One glutamate gives this site its character: it lies on a helix, and both chains of the antibody reach it. The target is a HemN C-terminal domain-containing protein from Oscillospiraceae, and the binder is an antibody Fv. Structures and binding effects alike are computed here; nothing was measured.

Target sequence: MSLTMLEEKTCSVFDIINSYNGITIEELIDNLNSKYADSFFFNAHVTLDDLIETNVLIGRLKIDNGCIFITERGKQYLNTLK

Starting binder sequence: VH: QVQLVQSGAEVVKPGASVKVSCKASGYTYTDNPMHWVRQAPGQGLEWIGSINPNNGNTNYAQKFQGRATLTVDTSISTAYMELSRLRSDDTAVYYCTRKTSIVPGTHGVWGKGTTVTVSS VL: DIVMTQTPLSLSVTPGQPASISCKSSQSLTDDFGYFGPSWYLQKPGQSPQSLIYKGFVRASGVPDRFSGSGSGTDFTLKISRVEAEDVGVYYCGQNLYGTLTFGSGTKVEIK

This is the structural model for those sequences.
């Protein structure tokens, strides 16, 4: 079963965040730009900022001192996307 | 903290162009677009367009397609809005606005506005 | 373009009483793109607009809890549980789904 565009973006973002113990938005953008050379993440429908903010609101991510962390709930969700 | 500092008031003649700047001080890099909005005297808010600072992609309201041009210069954290073939009904305060942070509960920041007066 | 229809156009409210502002969109604003509803803005007299609520219900930093947003689909509401003198101004709803930012016509709130 194929993933939706939102699920694909989420999986890509969460994989990067999961590989760090805290990542800044600038570092995350740099990682995404190195993996994706075009507008995959930066189109008008779902911004990276909105994706992160929504997943903080629902408890999959957390932000502490400007760094983004994946929670256990976020890791469980990421596993459902792989 | 992020502030949006806009260029000063302009008085221009019909048929001319105007270019308004919006500099983000204390800039935090994000993919949130910079939006441009105007407000004619005594009127509501009217969206002109947006530009994504990461890739330069633009969207324009249909009313402004072909007349408005949005650009960014990321090296100086500045966005520009140019409006051509000005008419008297383009007289308005022009605002730039964007979200300041990815932290839930933060708010968007608005520039103080740039008054553009189109007068013959 | 998504049309935002805002009602009422004005409210005159006794201090301490509640106020409610409606915003209807021509298309659904709640979908699986992570969009939970419109933003709400207040423009106080002589000032730039300021954000109150975003994603339909999330209060911006520093906004008192007497402001709340609710709704889904195409129907959304901003409520002020107890209107204070500092709440005077014009309230706008706005949406930024589908690559545009469109606003309602505004609701002027006054104290009587």

Binder residues carry the prefix H: or L: for heavy or light chain, numbered sequentially along each chain; residues without a prefix belong to the target. The glutamate is Glu53. In the starting model H:Lys99 formed salt bridges with it and with Asp50, while L:Tyr54 and L:Lys55 packed against it. Around this acidic patch lay greasy ground: Ile25, Ile52, Ile63 and Ile68 beneath the tip of CDR-H3, and Leu57 nearer the light chain. On the other side, a loop from Asn43 to Thr47 met CDR-H1 and the light chain. Each design below was compared with the incumbent, the best design so far.

## Design 1: H:P104Q

The swap replaced a proline in CDR-H3 with glutamine. H:Pro104 had packed on Val56 and Leu57, a small nonpolar contact at the edge of the site.

This design was predicted to bind far more tightly than the start, and it became the incumbent. H:Gln104 itself held no lasting contact with the target. Nearby, however, H:Thr106 gained a hydrogen bond to Glu53, and H:Ile102 packed on Glu53 while giving up Ile63 and Ile68. The benefit was probably indirect, since proline restricts the backbone and glutamine does not.

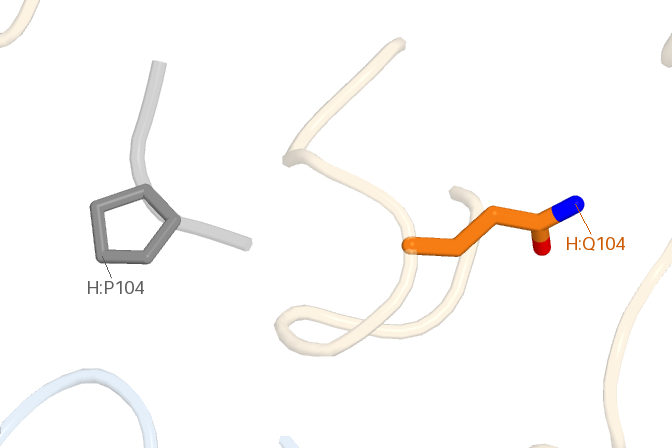
Close-up of H:P104Q, with the old side chain gray and the new one orange; no target residue, which would be blue, lies close enough to be drawn. In every panel, a dashed line is a polar contact in that particular model; a bond that most other predictions lack is treated as absent in the text.

## Design 2: L:Y98K

L:Tyr98, in CDR-L3, packed its ring on His45 in the target loop. The swap exchanged that ring for a long, positively charged chain.

The predicted effect was neutral, and the incumbent stayed. H:Gln104 was therefore still the only change carried forward. L:Lys98 continued to pack on His45, and its backbone hydrogen-bonded to the same residue. Contact with His45 seems not to depend on an aromatic partner here.

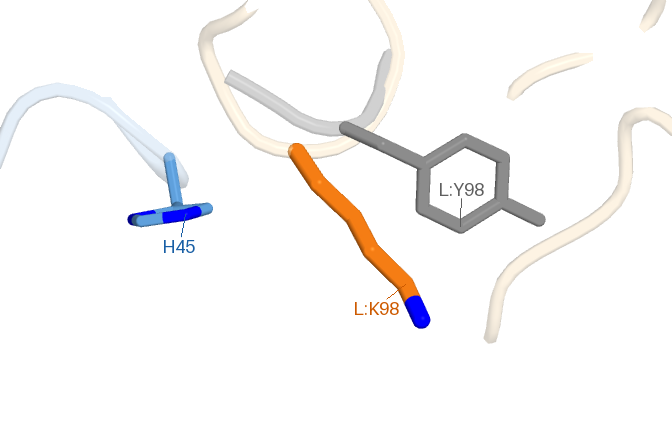
Close-up of L:Y98K beside target His45.

## Design 3: H:D31E and L:V58D

Two swaps came together. H:Asp31, in CDR-H1, packed on Thr47 and Leu48 and hydrogen-bonded to the backbone of Leu48 and Asp49; glutamate keeps its charge but is longer. L:Val58, in CDR-L2, packed on Leu57, and aspartate put a negative charge there.

The pair was predicted to be strongly deleterious, and was dropped. H:Glu31 packed only on Phe42, without the hydrogen bonds. L:Asp58 still touched Leu57 but sat near Glu53, where like charges should repel. Either change could have done the harm; the pair cannot say which.

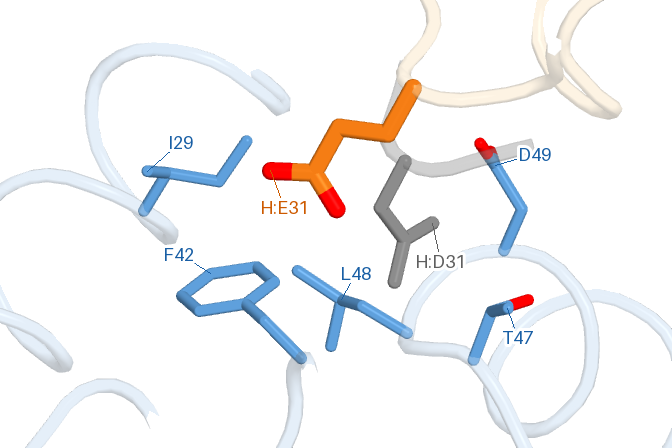
Close-up of H:D31E with target Ile29, Phe42, Thr47, Leu48 and Asp49.

## Design 4: H:Y29F and L:G99N

H:Tyr29, in CDR-H1, packed on Glu26 and Ile29. Its swap to phenylalanine removed only the hydroxyl group. In CDR-L3, L:Gly99 made just a glancing contact with Ala44, and asparagine added a polar side chain.

Predicted binding was far weaker, so neither swap was kept. The model did not settle on a trustworthy arrangement of the two chains' new residues against the target, so there are no new contacts to interpret. The cause, and the share of each swap, remain open.

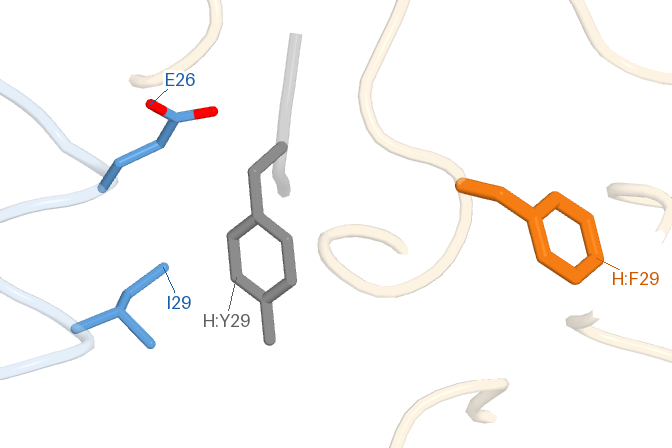
Close-up of H:Y29F, laid onto the earlier design's pose, with target Glu26 and Ile29.

## Design 5: H:I102Y and L:Y98N

H:Ile102 sat at the center of CDR-H3, packing on Asp49, Ile52 and Glu53 while its backbone hydrogen-bonded to Asp49. One swap made it a tyrosine, larger and more polar. The other turned L:Tyr98, which packed on His45, into the short, polar asparagine.

The design was predicted to bind far more weakly, and the incumbent remained. H:Tyr102 kept the backbone bond but packed on Glu53 and Val56, no longer on Asp49 or Ile52. L:Asn98 only grazed His45, and H:Thr106 lost its bond to Glu53. Tyrosine may be too bulky for the space isoleucine filled, though the second swap clouds that reading.

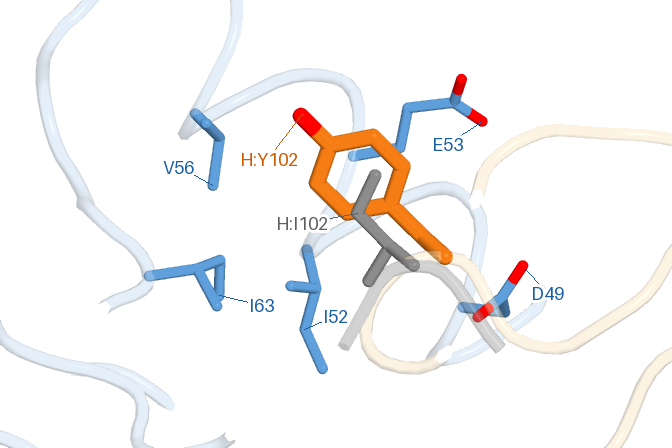
Close-up of H:I102Y with target Asp49, Ile52, Glu53, Val56 and Ile63.

## Design 6: H:N57E and H:I102V

H:Asn57, in CDR-H2, had no lasting contact with the target; glutamate gave it a negative charge. At the center of CDR-H3, H:Ile102 was trimmed to valine, which is also nonpolar but slightly smaller.

Together the swaps were predicted to be beneficial, and both were carried forward. H:Val102 kept its predecessor's contacts and added Ile63. H:Glu57 merely brushed Asn43 and Ala44. The backbone of L:Gly99 now bonded to that of Ala44, while H:Thr106 lost its bond to Glu53. A smaller nonpolar side chain may fit better at 102, but this design alone could not separate the two swaps.

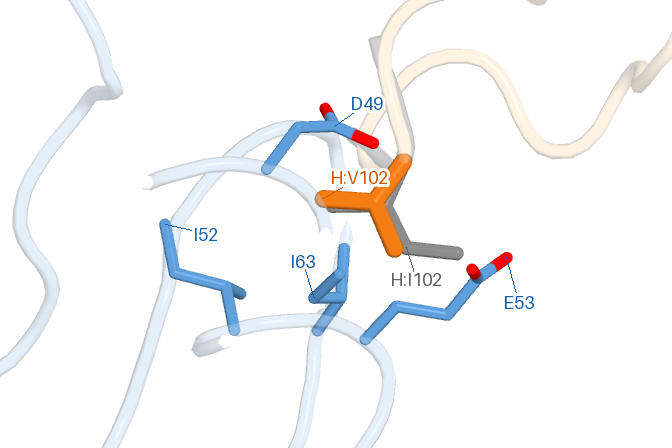
Close-up of H:I102V with target Asp49, Ile52, Glu53 and Ile63.

## Design 7: L:Y35F

L:Tyr35, in CDR-L1, had only a slight contact with Asp50. The swap took away its hydroxyl and kept the ring.

Predicted binding was about the same, and the incumbent held its place. L:Phe35 had no steady target contact, although H:Lys99 gained a salt bridge with Asp49. A residue that contributed so little had, it seems, little to lose.

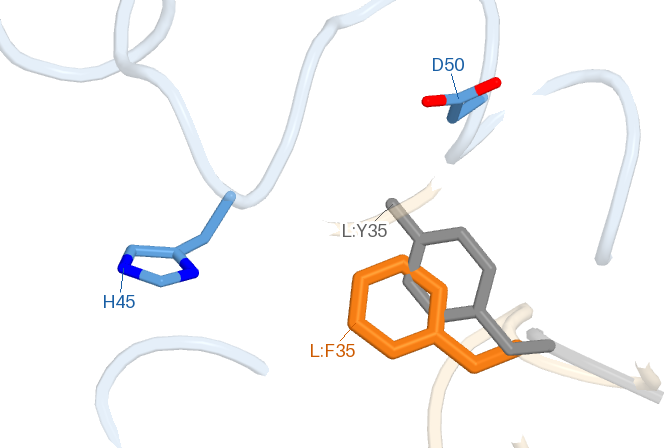
Close-up of L:Y35F with target His45 and Asp50.

## Design 8: H:N52Y

H:Asn52, in CDR-H2, lightly touched Asn43. Tyrosine offered a large ring and a hydroxyl in its place.

The swap was predicted to be neutral and was not adopted. That was despite a richer set of contacts: H:Tyr52 packed on Ala44 and Thr47 and hydrogen-bonded to the backbone of Ala44, while H:Asn55 bonded to the backbone of Phe42. The contacts do not show what offset these additions.

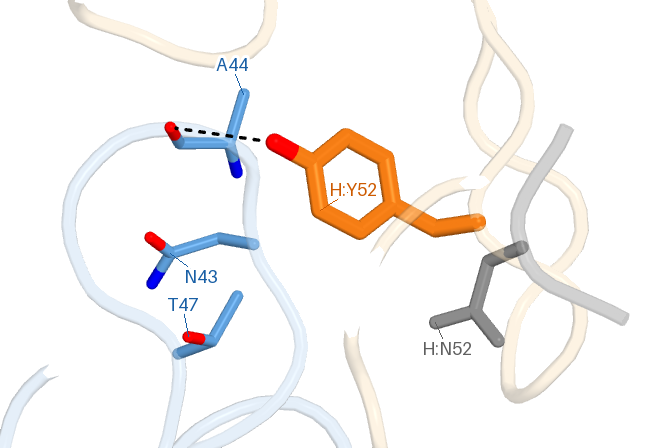
Close-up of H:N52Y with target Asn43, Ala44 and Thr47.

## Design 9: L:F36Y

L:Phe36, in CDR-L1, packed on Ile58, one nonpolar side chain against another. The swap added a hydroxyl to its ring.

Again the predicted effect was neutral, and the incumbent was unchanged. L:Tyr36 held no steady contact, and the backbone bond between L:Gly99 and Ala44 disappeared. In exchange, H:Thr106 both packed on and hydrogen-bonded to Glu53. These gains and losses may have balanced.

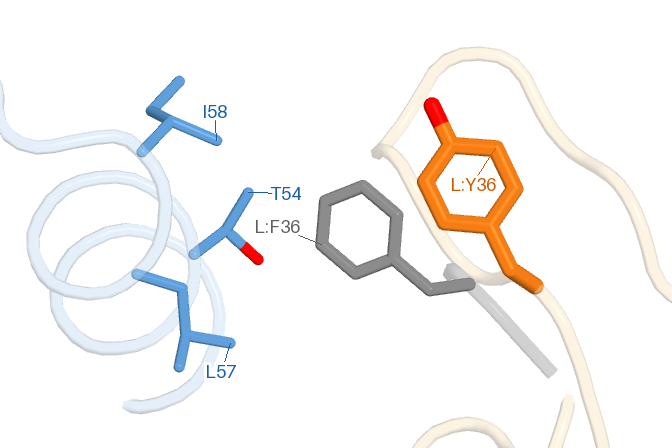
Close-up of L:F36Y with target Thr54, Leu57 and Ile58.

## Design 10: L:Y54R

L:Tyr54 is a framework residue that packed on Glu53. Arginine brought a positive charge to that negative partner.

The expected salt bridge did form in the model, and the packing survived, yet the design was predicted to bind about as well as the incumbent, which stayed. H:Thr106 also packed on Glu53, but H:Val102 lost Ile63. With H:Lys99 already serving this acidic patch, one more positive charge may have added little.

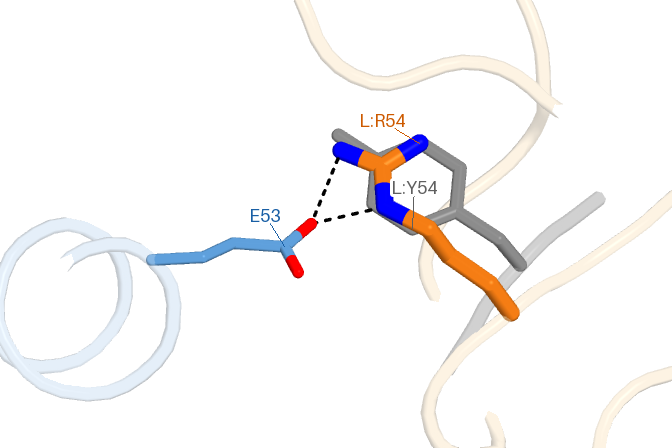
Close-up of L:Y54R beside target Glu53.

## Design 11: H:T30S, L:G34N and L:G99L

Three swaps were made at once. H:Thr30, in CDR-H1, grazed Asp49 and became the smaller serine. L:Gly34, in CDR-L1, grazed Thr54 and became asparagine. L:Gly99, in CDR-L3, whose backbone bonded to that of Ala44, became leucine.

The trio was predicted to bind more tightly, and all three joined the incumbent. L:Leu99 gave up the backbone bond for light touches on Ala44, His45 and Thr47; H:Ser30 brushed Ile25, Ile29 and Asp49; L:Asn34 had no steady contact. Elsewhere, H:Val103 packed on Ile25 and H:Thr106 regained Glu53, while H:Val102 lost its packing on Asp49 and Ile63. The contacts do not reveal which swap helped.

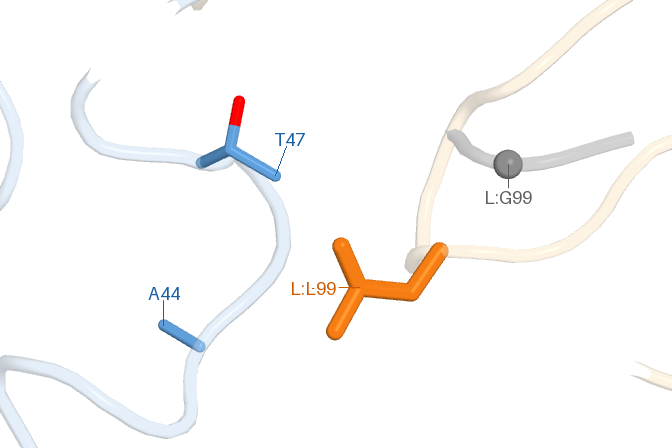
Close-up of L:G99L with target Ala44 and Thr47.

## Design 12: H:V102I

This swap returned position 102 to isoleucine, alone and in the new background. H:Val102 packed on Ile52 and Glu53, with its backbone bonded to Asp49.

Predicted binding was weaker, so valine stayed. H:Ile102 kept all of those contacts; the visible cost was nearby, where H:Thr106 stopped packing on Glu53. The extra carbon may crowd its surroundings slightly. In this background, at least, the preference for valine is isolated from other swaps.

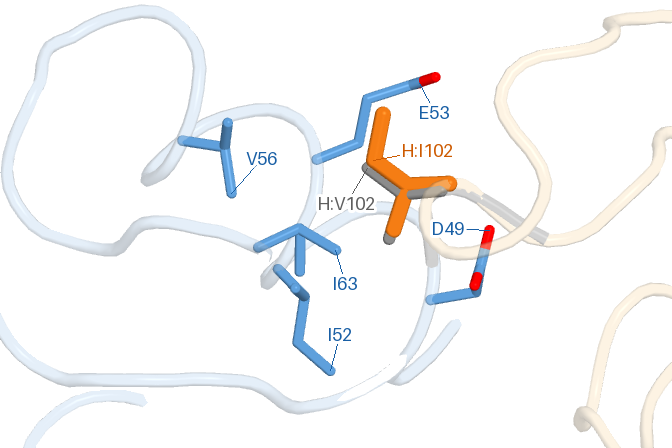
Close-up of H:V102I with target Asp49, Ile52, Glu53, Val56 and Ile63.

## Design 13: H:S101R

H:Ser101, in CDR-H3, hydrogen-bonded to Asp49. Arginine could answer the same acid with a full positive charge, at the price of a much larger side chain.

The swap was predicted to be strongly deleterious, and the incumbent stood. H:Arg101 did form a salt bridge with Asp49 and packed on Ile25. But H:Tyr29 lost Glu26, H:Asp31 lost its bond to the backbone of Asp49, and H:Val103 lost Gly66. The likely reason is size: the new side chain seems to have disturbed its neighbors.

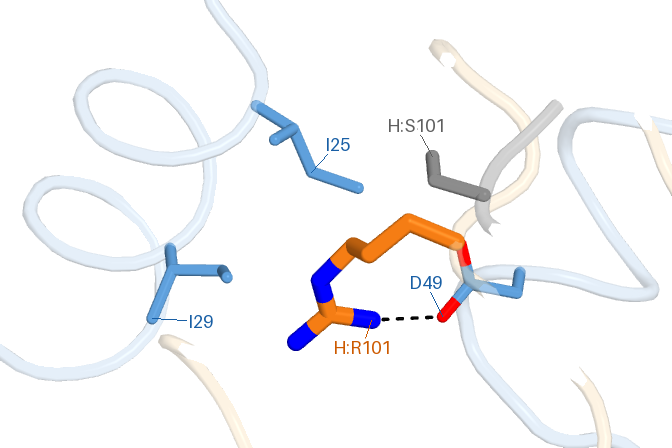
Close-up of H:S101R with target Ile25, Ile29 and Asp49.

## Design 14: H:D31Y and L:F33Y

H:Asp31 still packed on Thr47 and Leu48 and bonded to the backbone of Leu48 and Asp49; tyrosine replaced its small charged group with a ring. L:Phe33, in CDR-L1, packed on His45 and gained a hydroxyl.

The two together were predicted to bind far more weakly, and neither was kept. H:Tyr31 turned to Ile29 and Asn33, abandoning the backbone bonds, and L:Tyr33 packed on Arg60 instead of His45. Losing the aspartate's bonds is a plausible cause, but the shared trial leaves it unproven.

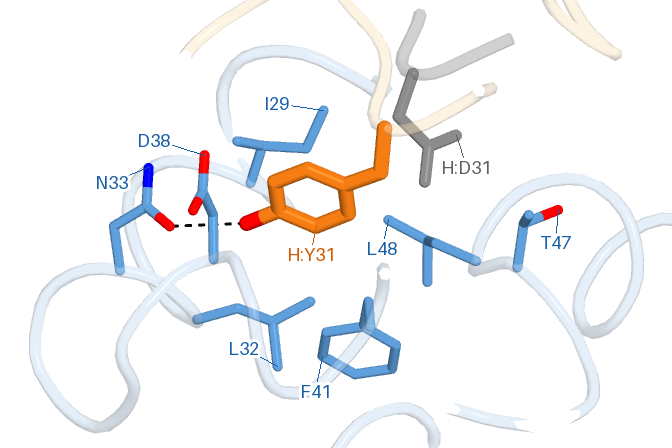
Close-up of H:D31Y with target Ile29, Leu32, Asn33, Asp38, Phe41, Thr47 and Leu48.

## Design 15: H:V102L and L:F33Y

H:Val102, packed on Ile52 and Glu53, became leucine, which is nonpolar but larger. L:Phe33, packed on His45, again became tyrosine.

The predicted effect was strongly negative, and the incumbent was retained. H:Leu102 matched valine's direct contacts, whereas L:Tyr33 moved to Leu6. Around them, H:Ser101 lost its bond to Asp49 and H:Val103 lost Ile25 and Ile68. Added bulk at 102 could account for the disruption in CDR-H3, but L:F33Y may share the blame.

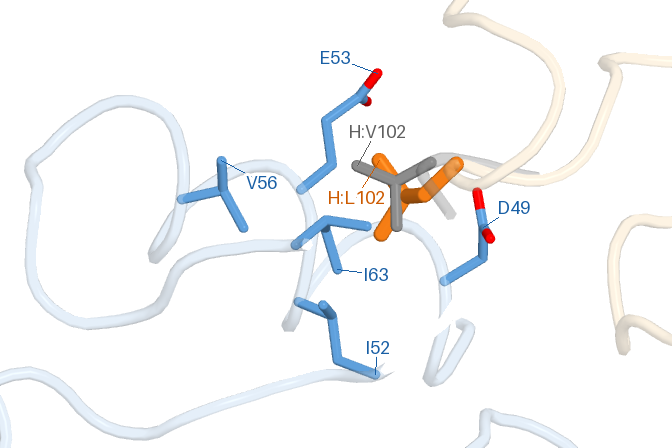
Close-up of H:V102L with target Asp49, Ile52, Glu53, Val56 and Ile63.

## Design 16: H:D31Y, L:Y35L and L:F36Y

H:Asp31, with its bonds to the backbone of Leu48 and Asp49, became tyrosine once more. In CDR-L1, L:Tyr35, which grazed Thr54, became leucine, and L:Phe36, which packed on Thr54, became tyrosine.

Far weaker binding was predicted, and all three swaps were discarded. H:Tyr31 made many contacts, packing on Ile29, Asp38, Phe41 and Leu48 and bonding to Asn33 and Asp38. L:Tyr36 bonded to Asp50, while L:Leu35 held nothing steadily. The new contacts evidently did not make up for what was lost, which included the aspartate's backbone bonds.

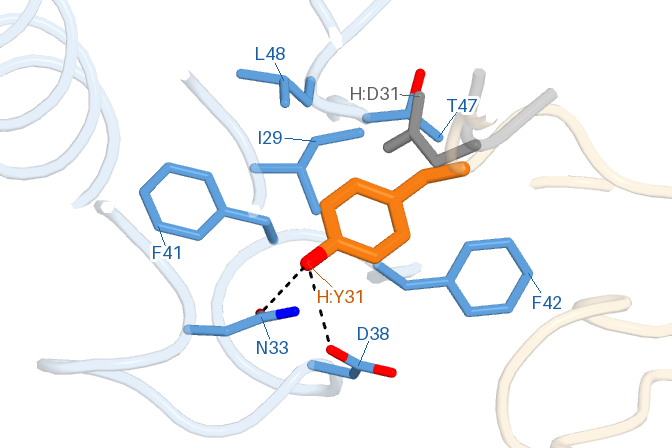
Close-up of H:D31Y with target Ile29, Asn33, Asp38, Phe41, Phe42, Thr47 and Leu48.

## Design 17: H:S30T, H:E57D and H:V103I

H:Ser30 went back to threonine, H:Glu57 was shortened to aspartate, and H:Val103 was enlarged to isoleucine. Of the three, only H:Val103 was well buried against the target, packing on Ile25, Ile63, Gly66 and Ile68.

The set was predicted to bind more weakly, and the incumbent kept its original residues. H:Ile103 touched the same four target residues, H:Thr30 grazed Asp49, and H:Asp57 had no steady contact. H:Val102 even gained Asp49 and Ile63, though H:Tyr29 lost Glu26. The contacts do not explain the decline.

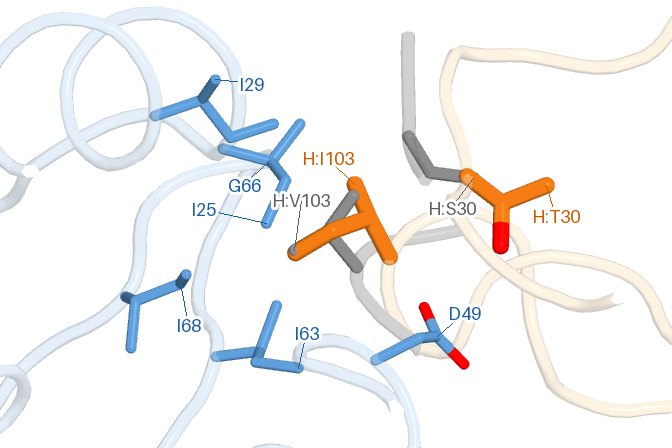
Close-up of H:V103I and H:S30T with target Ile25, Ile29, Asp49, Ile63, Gly66 and Ile68.

## Design 18: H:D31T and L:K55E

H:Asp31 became threonine, smaller in charge but still able to hydrogen-bond. L:Lys55, in CDR-L2, formed salt bridges with Asp50 and Glu53; glutamate reversed its charge.

This design was predicted to be deleterious, and neither swap was adopted. H:Thr31 kept bonds to the backbone of Leu48 and Asp49 and added others to Asp49. L:Glu55 packed on Leu57 but faced Glu53 with a like charge. That repulsion is the likelier fault, although H:Asn32 also lost its bond to Asp49.

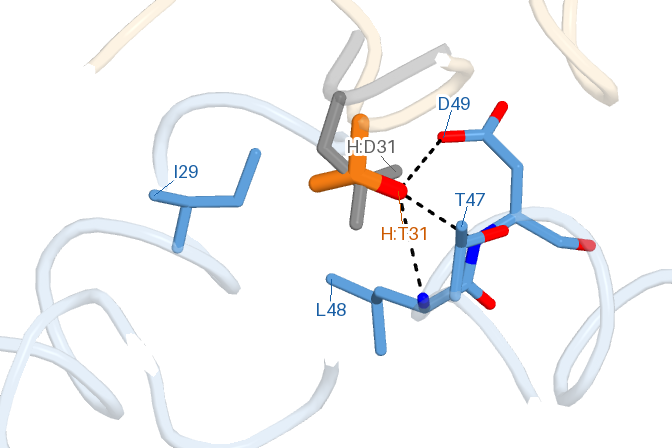
Close-up of H:D31T with target Ile29, Thr47, Leu48 and Asp49.

## The final design

The incumbent at the end was the one set by Design 11. It carried H:T30S, H:N57E, H:I102V, H:P104Q, L:G34N and L:G99L, and was predicted to bind far more tightly than the starting antibody.

Final binder sequence: VH: QVQLVQSGAEVVKPGASVKVSCKASGYTYSDNPMHWVRQAPGQGLEWIGSINPNNGETNYAQKFQGRATLTVDTSISTAYMELSRLRSDDTAVYYCTRKTSVVQGTHGVWGKGTTVTVSS VL: DIVMTQTPLSLSVTPGQPASISCKSSQSLTDDFNYFGPSWYLQKPGQSPQSLIYKGFVRASGVPDRFSGSGSGTDFTLKISRVEAEDVGVYYCGQNLYLTLTFGSGTKVEIK

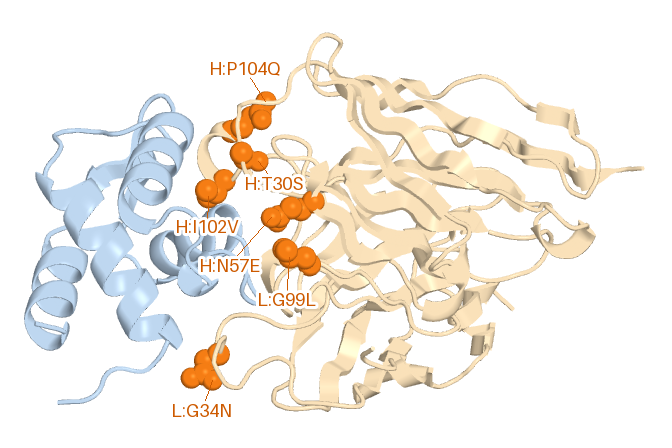
The whole final complex, target pale blue and binder pale orange, with the side chains that differ from the start shown as orange spheres.

## What this target wants from a binder

The predictions favor positive charge opposite Asp50 and Glu53, supplied by H:Lys99 and L:Lys55. Acidic side chains at L:55 and L:58 appeared only in weaker designs, always with a second swap, so avoiding them is sensible but not proven. More positive charge is no sure gain: arginine was neutral at L:54 and strongly harmful at H:101, where a small serine bonded to Asp49.

The nonpolar ground under CDR-H3 favors compact side chains. Valine at H:102 was preferred to isoleucine in a direct test, and the designs with leucine or tyrosine there also fell short, though each had a partner swap. Valine at H:103 is worth keeping, with similar doubt. At H:104, replacing proline with glutamine brought a large predicted gain on its own.

In CDR-H1, aspartate at H:31 is the safest choice: glutamate, threonine and tyrosine all came with losses, but never alone. H:Tyr29 and L:Phe33 likewise have only confounded evidence in their favor. By contrast, the single swaps tried at H:52, L:35, L:36, L:54 and L:98 were neutral, which marks those positions as tolerant of those changes.

The broadest lesson is that a new contact is not a benefit in itself. Several swaps gained bonds or packing without any predicted improvement, so a change should be judged by what it disturbs as well as by what it touches.